The starting design is a nanobody that rests its CDR1 and CDR2 loops against a mostly helical surface of a viral tail assembly chaperone. Binding has not been measured: every structure and outcome here comes from a model that predicts structures.

Target: MAEQPRLFNIEDYKTAQRAQDAVKMYLVLPDGTRTDDYLMLVGTESSEFRGAKYVQEQRALEIARKDTIEERMAAVEDARVSVLAACIKGWSFDVPFSGAAAKELLAGAPYLADTVDTFISRRANFFAKPSTASSRTRKRKPS

Starting nanobody: EVQLVESGGGLVQAGGSLRLSCVASGIWSLLSLKAWYRQPPGNERDWVATIGIALIDYADSVKGRFTVSRDNAKNTLYLQMNSLEPEDTATYYCWDEQNNIWGQGTLVTVSS

Co-folded model of the target and the binder:
Amino acid sequence: MAEQPRLFNIEDYKTAQRAQDAVKMYLVLPDGTRTDDYLMLVGTESSEFRGAKYVQEQRALEIARKDTIEERMAAVEDARVSVLAACIKGWSFDVPFSGAAAKELLAGAPYLADTVDTFISRRANFFAKPSTASSRTRKRKPS
Amino acid sequence: EVQLVESGGGLVQAGGSLRLSCVASGIWSLLSLKAWYRQPPGNERDWVATIGIALIDYADSVKGRFTVSRDNAKNTLYLQMNSLEPEDTATYYCWDEQNNIWGQGTLVTVSS
Repeated sequence: MAEQPRLFNIEDYKTAQRAQDAVKMYLVLPDGTRTDDYLMLVGTESSEFRGAKYVQEQRALEIARKDTIEERMAAVEDARVSVLAACIKGWSFDVPFSGAAAKELLAGAPYLADTVDTFISRRANFFAKPSTASSRTRKRKPS
Repeated sequence: EVQLVESGGGLVQAGGSLRLSCVASGIWSLLSLKAWYRQPPGNERDWVATIGIALIDYADSVKGRFTVSRDNAKNTLYLQMNSLEPEDTATYYCWDEQNNIWGQGTLVTVSS
């Protein structure tokens, strides 16, 4: 048994404030090769996620009026990508960061959009344990 | 890894109501499409309802009687079924598009 649990206080349970902190997600090429490139991401409890999701939900009438199911599905994917891009706060690339550049990246890289979606959906990626010696290391593994 | 567990099925008389639940354990995208399908005895799975960001759609056969909804805090997808008919008898499955996974299903039997 390691040590006694740290004394908890109410601030330890306020996950919304901690979800504002961006964390690094290191990128993996489509062939599974790990890189030193990363995105700075915020999670689903962040104001960026919640605000973007509200904005995209306002597209319901626009989407319903599309002529075909294919067009509606494409519009839903665009809405999803817009929300994911809003969760990107920065990156390691030599290209200047912007929200528009982040959306363009995800729109052109469906694999990466899915990776970002999975990462931000895992609350543990953003809720760092204050006193544990836990997983501070990214493993180099193909997915 | 996500596992889906459907519940809330049972035997009900025509005209009755049931509420189905689908609880996800593990990582559950809040943005991907979620859906309900049903498989009548001896038949293929039929689409019932889809919910996603800015999208809620229903099969014509259930429109106006069924309502899909979700509770993101509980990782739960719901299907409220009203005015049930014997033709609604089926095993109901929830489905997550991103992970392409199904649960074991929950049986709904609607008697005349």

Numbering is sequential along each chain, not by an antibody scheme. In CDR1, Leu31 sits among five target side chains, with Ile27, Leu30 and Leu33 packing nearby and Ser29 hydrogen-bonding to target Asp117. CDR2 adds Ile53, Ala54 and Leu55, so the nanobody presents a largely aliphatic face.

## Design 1: A54G + L55N

Binder Ala54 lies against target Glu57 and Ala60, and Leu55 against target Val76. Substituting both brings a large predicted loss, with no reliable placement of the nanobody. Removing nonpolar surface probably hurts, and glycine may also loosen the loop.

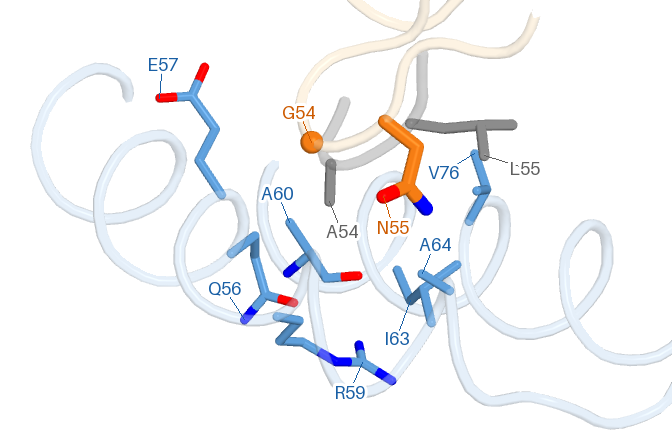
A54G + L55N overlaid on the earlier pose near target Glu57, Ala60 and Val76, with old side chains gray, new ones orange and target residues blue. These views use one predicted model apiece and draw its polar contacts as dashes; the text counts only contacts that most of the models share.

## Design 2: D57E

Binder Asp57 only grazes target Arg72. With glutamate, the prediction is essentially unchanged, and the starting design stays. The longer side chain forms a salt bridge with Arg72, but desolvating the charges may offset the attraction.

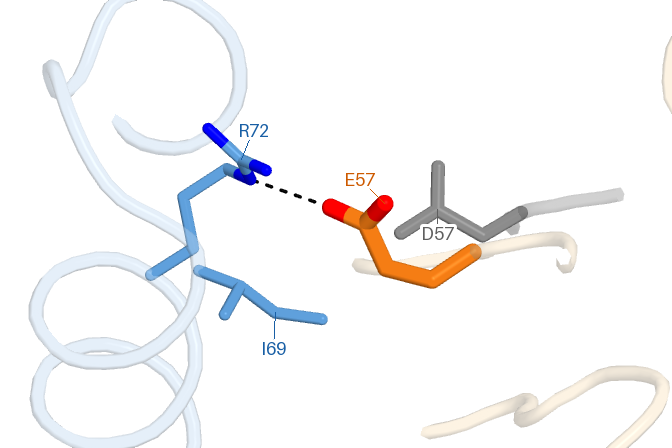
D57E beside target Ile69 and Arg72.

## Design 3: W28H + L31W + L33F

In CDR1, Trp28 brushes target Ser121, Leu31 nestles among target Phe49, Lys53, Arg80, Val83 and Leu84, and Leu33 meets target Met73 and Val76. This design is far less likely to bind, by the model, and has no dependable pose. Tryptophan may overfill the Leu31 site, though any of the three substitutions could contribute.

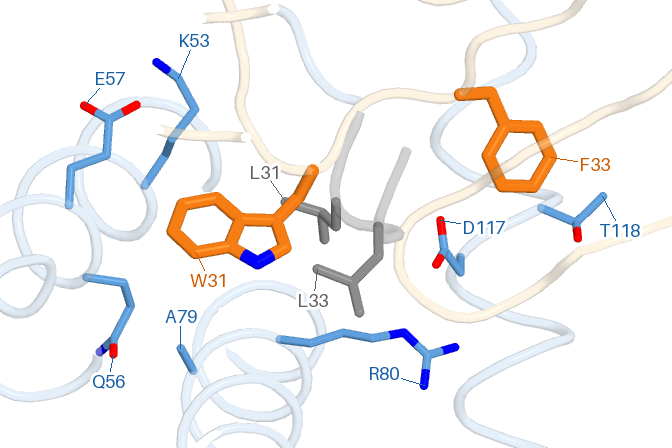
L31W + L33F near target Lys53, Arg80 and Asp117.

## Design 4: L31F + L33F + I53V

The same two leucines become phenylalanines, while binder Ile53, which touches target Gln56 and Glu57, is shortened. The predicted loss is large and the docking uncertain. Aromatic bulk at 31 and 33, shared with design 3, is a plausible cause.

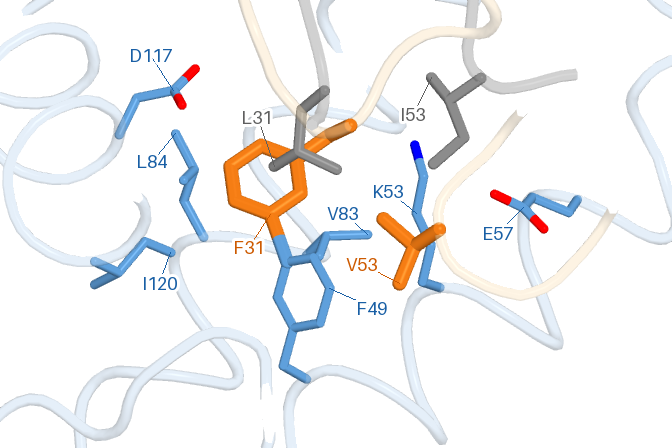
L31F + I53V near target Phe49, Glu57 and Val83.

## Design 5: I53F

Binder Ile53, against target Gln56 and Glu57, now changes alone. By the model, the result is less likely to bind. The ring keeps those neighbors and adds target Lys53, Ala79, Arg80 and Val83, but binder Ala54 loses its packing against target Glu57 and Ala60. In this loop, the ring seems to fit at its neighbor's expense.

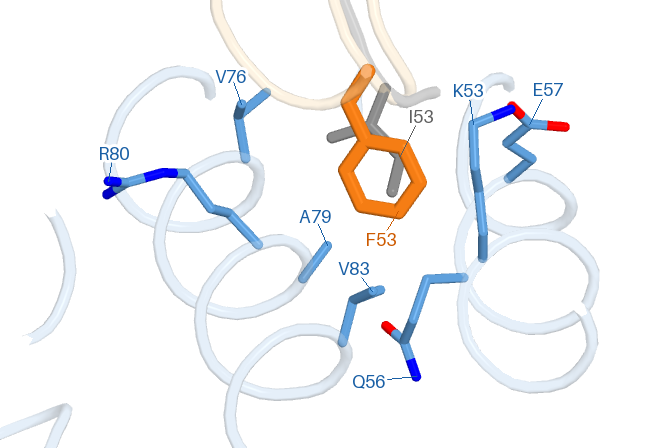
I53F among target Gln56, Glu57, Arg80 and Val83.

## Design 6: L30I + G52Q

Binder Leu30 leans on target Phe49, while Gly52 has no consistent partner. The pair gives a predicted gain and becomes the best design so far. Ile30 reaches target Thr44 and Lys53 as well as Phe49, and Gln52 lies against target Val76, although binder Ala54 loses its packing. Either new set of contacts could account for the gain.

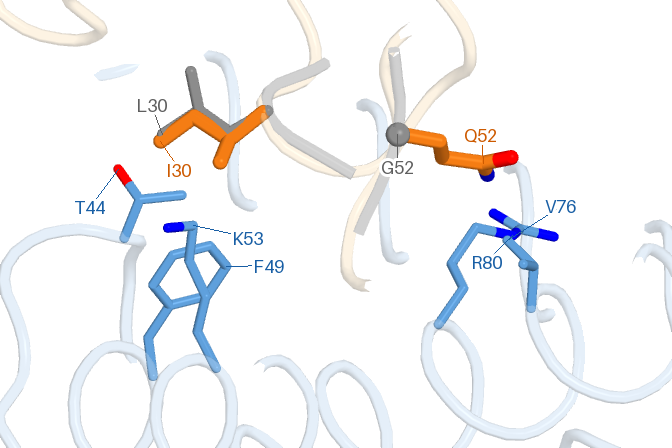
L30I + G52Q with target Thr44, Phe49, Lys53 and Val76.

## Design 7: A54F

With Ile30 and Gln52 carried forward, binder Ala54 only skims target Gln56, Glu57, Arg59, Ala60 and Ile63. Phenylalanine produces a large predicted loss and no trustworthy pose. The loop, with its present neighboring residues, may be unable to seat a ring here.

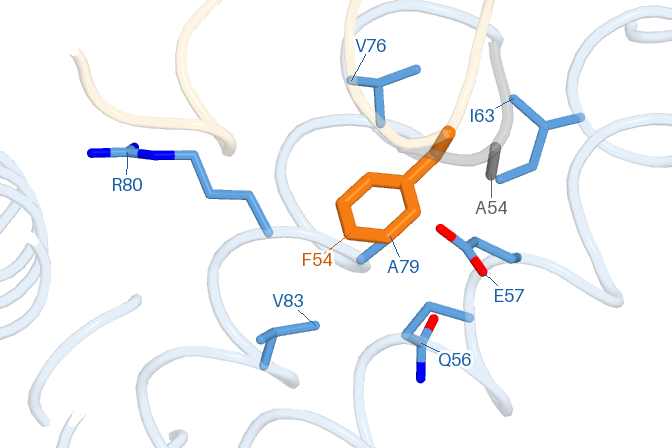
A54F near target Gln56, Glu57 and Ile63.

## Design 8: S29T + I30Y + I53T

Binder Ser29 hydrogen-bonds to target Asp117, Ile30 touches target Thr44, Phe49 and Lys53, and Ile53 now meets target Lys53, Ala79 and Arg80. The model finds this design far less likely to bind and cannot place it confidently. Crowding in CDR1 or reduced nonpolar contact at 53 could be responsible.

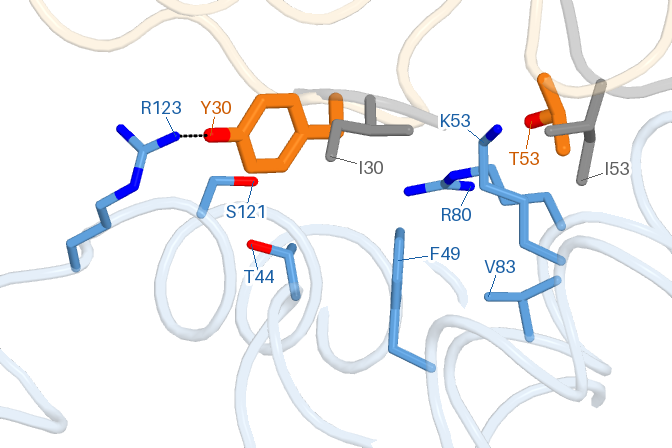
I30Y + I53T near target Thr44, Phe49 and Arg80.

## Design 9: L31F

Binder Leu31 is enclosed by target Phe49, Arg80, Val83 and Leu84. This substitution alone causes a large predicted loss, leaving the pose unresolved. Since phenylalanine is also hydrophobic, the site appears to select for shape.

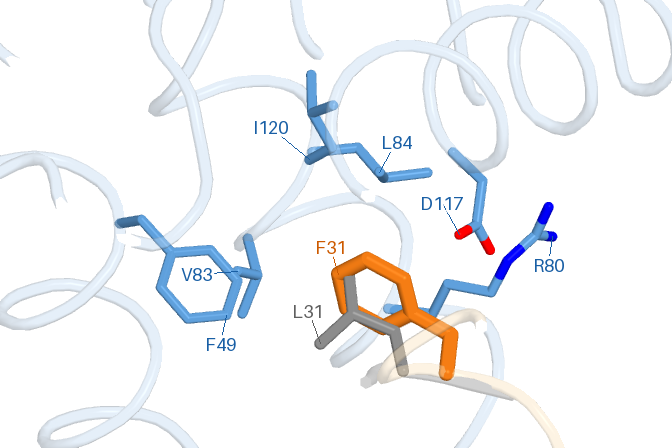
L31F with target Phe49, Arg80, Val83 and Leu84.

## Design 10: A54L

Leucine replaces binder Ala54, which lightly touches the target between Gln56 and Ile63. Binding is far less likely, by the model. No reliable contacts emerge to explain this, but as in design 7, enlarging 54 alone does not suit this version of the loop.

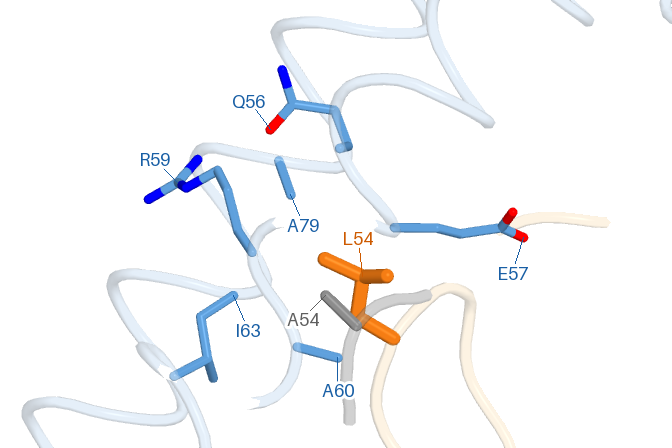
A54L beside target Glu57, Ala60 and Ile63.

## Design 11: S29Y + L31I + I53Y

These substitutions alter binder Ser29 at target Asp117, Leu31 in the hollow by target Phe49, and Ile53 beside target Ala79 and Arg80. A large predicted loss follows, without a settled pose. Losing serine's hydrogen bond or leucine's shape may matter, but the effects cannot be separated.

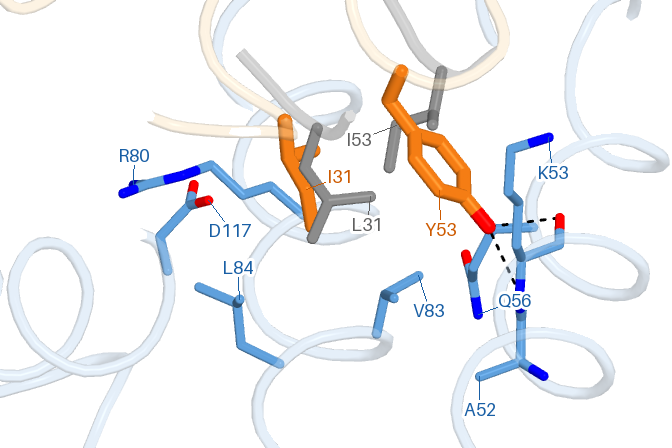
L31I + I53Y near target Lys53, Arg80, Val83 and Leu84.

## Design 12: I53F + A54V + D57E

Binder Ile53 contacts target Lys53, Ala79 and Arg80, while Ala54 hardly reaches the target and Asp57 has no steady partner. The combination is more likely to bind, by the model, and all three substitutions are kept.

Phe53 adds target Gln56, Glu57 and Val83, and Val54 packs against target Glu57 and Ala60. The binder's own Glu57 forms a salt bridge with target Arg72, which binder Leu55 now also touches, while Ile30 lets go of target Thr44. Neither I53F nor D57E helps the starting design alone. Valine may supply the contact that alanine loses beside the ring, although Ile30 and Gln52 also distinguish this background.

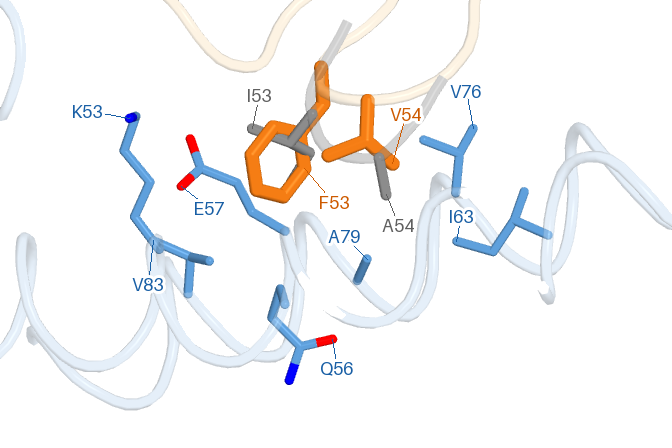
I53F + A54V with target Gln56, Glu57, Ala79 and Val83.

## Design 13: V54N

Binder Val54 rests on target Glu57 and Ala60. Asparagine gives a predicted loss. Of those two it keeps only Ala60, although binder Phe53 picks up target Val76. A polar amide probably suits this patch less well than valine's methyl groups.

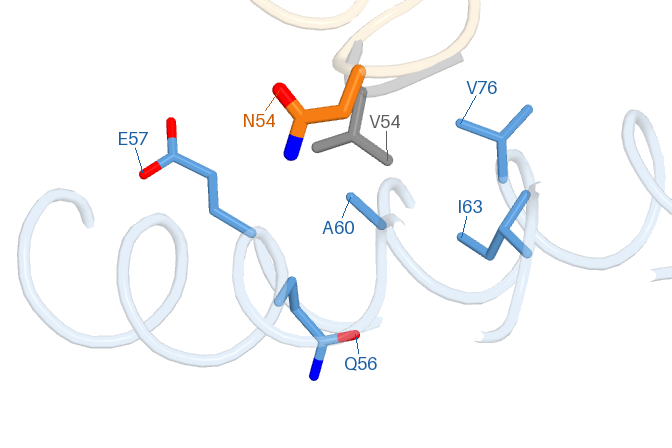
V54N near target Glu57, Ala60 and Val76.

## Design 14: S29I + I30V + F53K

Binder Ser29 bonds to target Asp117, Ile30 touches target Phe49 and Lys53, and Phe53 spans the target surface from Gln56 to Arg80. By the model, this design is far less likely to bind, and its placement is uncertain. It removes a hydroxyl and introduces positive charge near target Lys53 and Arg80, either of which could be costly.

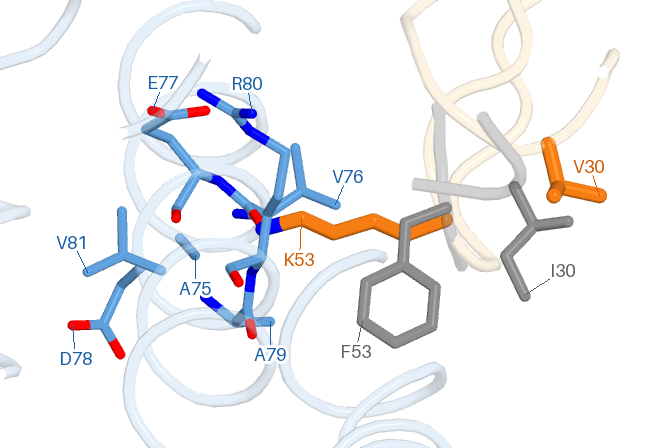
I30V + F53K overlaid on the earlier pose, with target Val76, Ala79 and Arg80.

## Design 15: S32T + F53A

Binder Ser32 just reaches target Asp117, whereas Phe53 lies broadly across target Gln56, Arg80 and their neighbors. The result is a large predicted loss with no convincing pose. Removing the ring likely leaves a gap, though threonine may contribute.

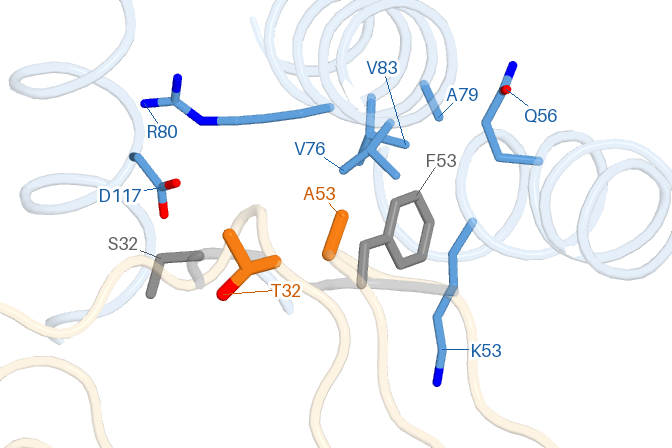
S32T + F53A near target Gln56, Arg80 and Asp117.

## Design 16: V54F

Binder Val54, against target Glu57 and Ala60, becomes aromatic. This is a predicted gain, giving the best design so far. Phe54 keeps both contacts and extends to the nonpolar target residues Ile63, Val76 and Ala79. Binder Phe53 also gains Val76, and Gln98 in CDR3 hydrogen-bonds to target Arg80.

The same residue brings a large predicted loss in design 7, which differs only in having Ile53 and Asp57. Binder Phe53, Glu57 or both presumably position the loop so that this ring can cover the hydrophobic patch.

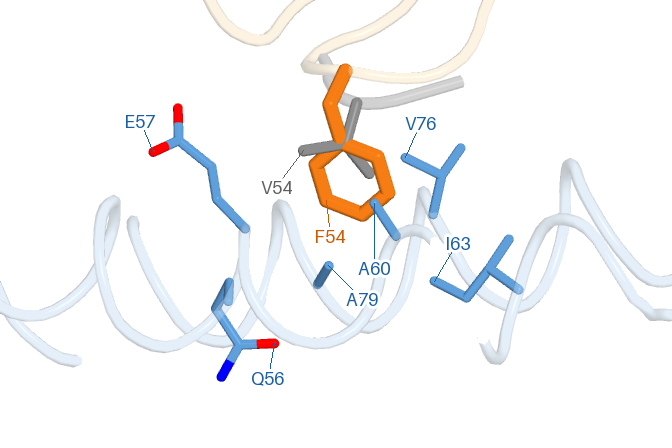
V54F among target Ala60, Ile63, Val76 and Ala79.

## Design 17: I27L

Binder Ile27 lies on target Thr118 and Arg122. Leucine is about as likely to bind, by the model, and is not kept. It retains both contacts and adds target Ser121, suggesting that this site tolerates either branching pattern.

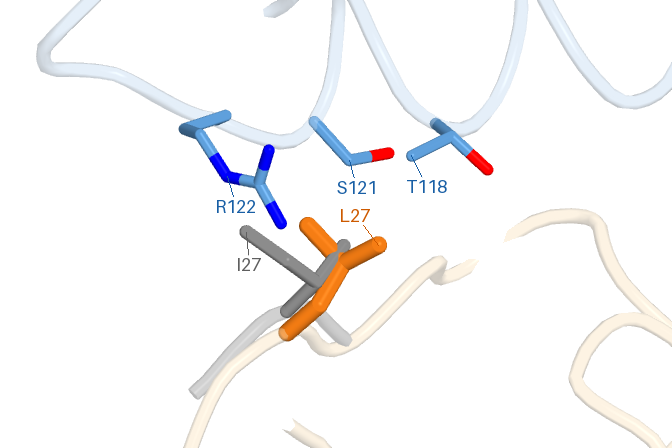
I27L beside target Thr118, Ser121 and Arg122.

## Design 18: L31P

Binder Leu31 still sits among target Phe49, Arg80, Val83 and Leu84. Proline brings a large predicted loss, and no pose is secure. It probably underfills the hollow while constraining the CDR1 backbone.

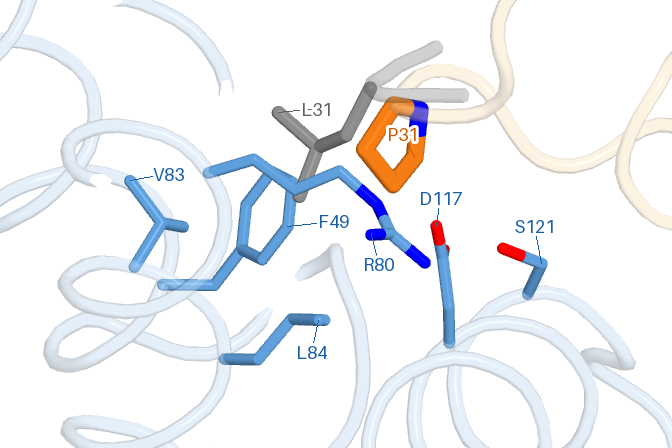
L31P overlaid on the earlier pose, with target Phe49, Arg80, Val83 and Leu84.

## The final design

The best overall is design 16, which carries L30I + G52Q + I53F + A54F + D57E. By the model, it is far more likely to bind than the starting design, and its interface is predicted with confidence.

Final nanobody: EVQLVESGGGLVQAGGSLRLSCVASGIWSILSLKAWYRQPPGNERDWVATIQFFLIEYADSVKGRFTVSRDNAKNTLYLQMNSLEPEDTATYYCWDEQNNIWGQGTLVTVSS

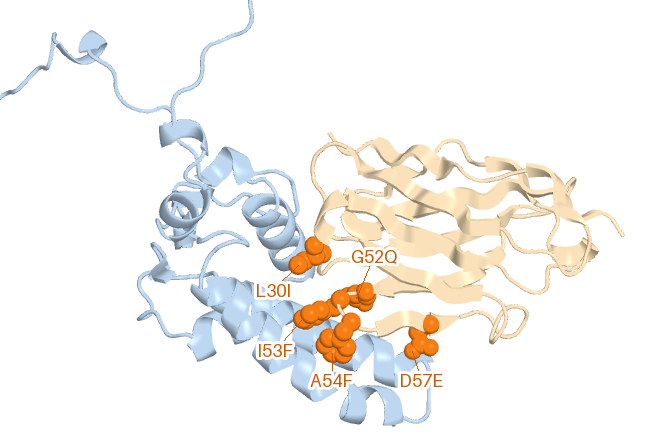
The final complex, with the target pale blue, the binder pale orange and side chains that differ from the start as orange spheres.

## What this target wants

In CDR1, the predictions favor leucine at 31, seated among target Phe49, Arg80, Val83 and Leu84. Around it they support isoleucine at 30, isoleucine or leucine at 27, and Ser29 bonded to target Asp117, although that serine is never tested alone.

In CDR2, they favor phenylalanines at both 53 and 54, covering target Ala60, Ile63, Val76, Ala79 and Val83. Binder Leu55 extends this nonpolar face. Polar links complete the interface: binder Gln52 to target Glu77, binder Glu57 to target Arg72, and binder Gln98 to target Arg80 and Thr118.

The predictions argue against an aromatic residue or proline at 31 and asparagine at 54, and, from combined substitutions only, against small or charged residues at 53. Bulk in CDR2 depends on its neighbors, so positions 53, 54 and 57 are best chosen together.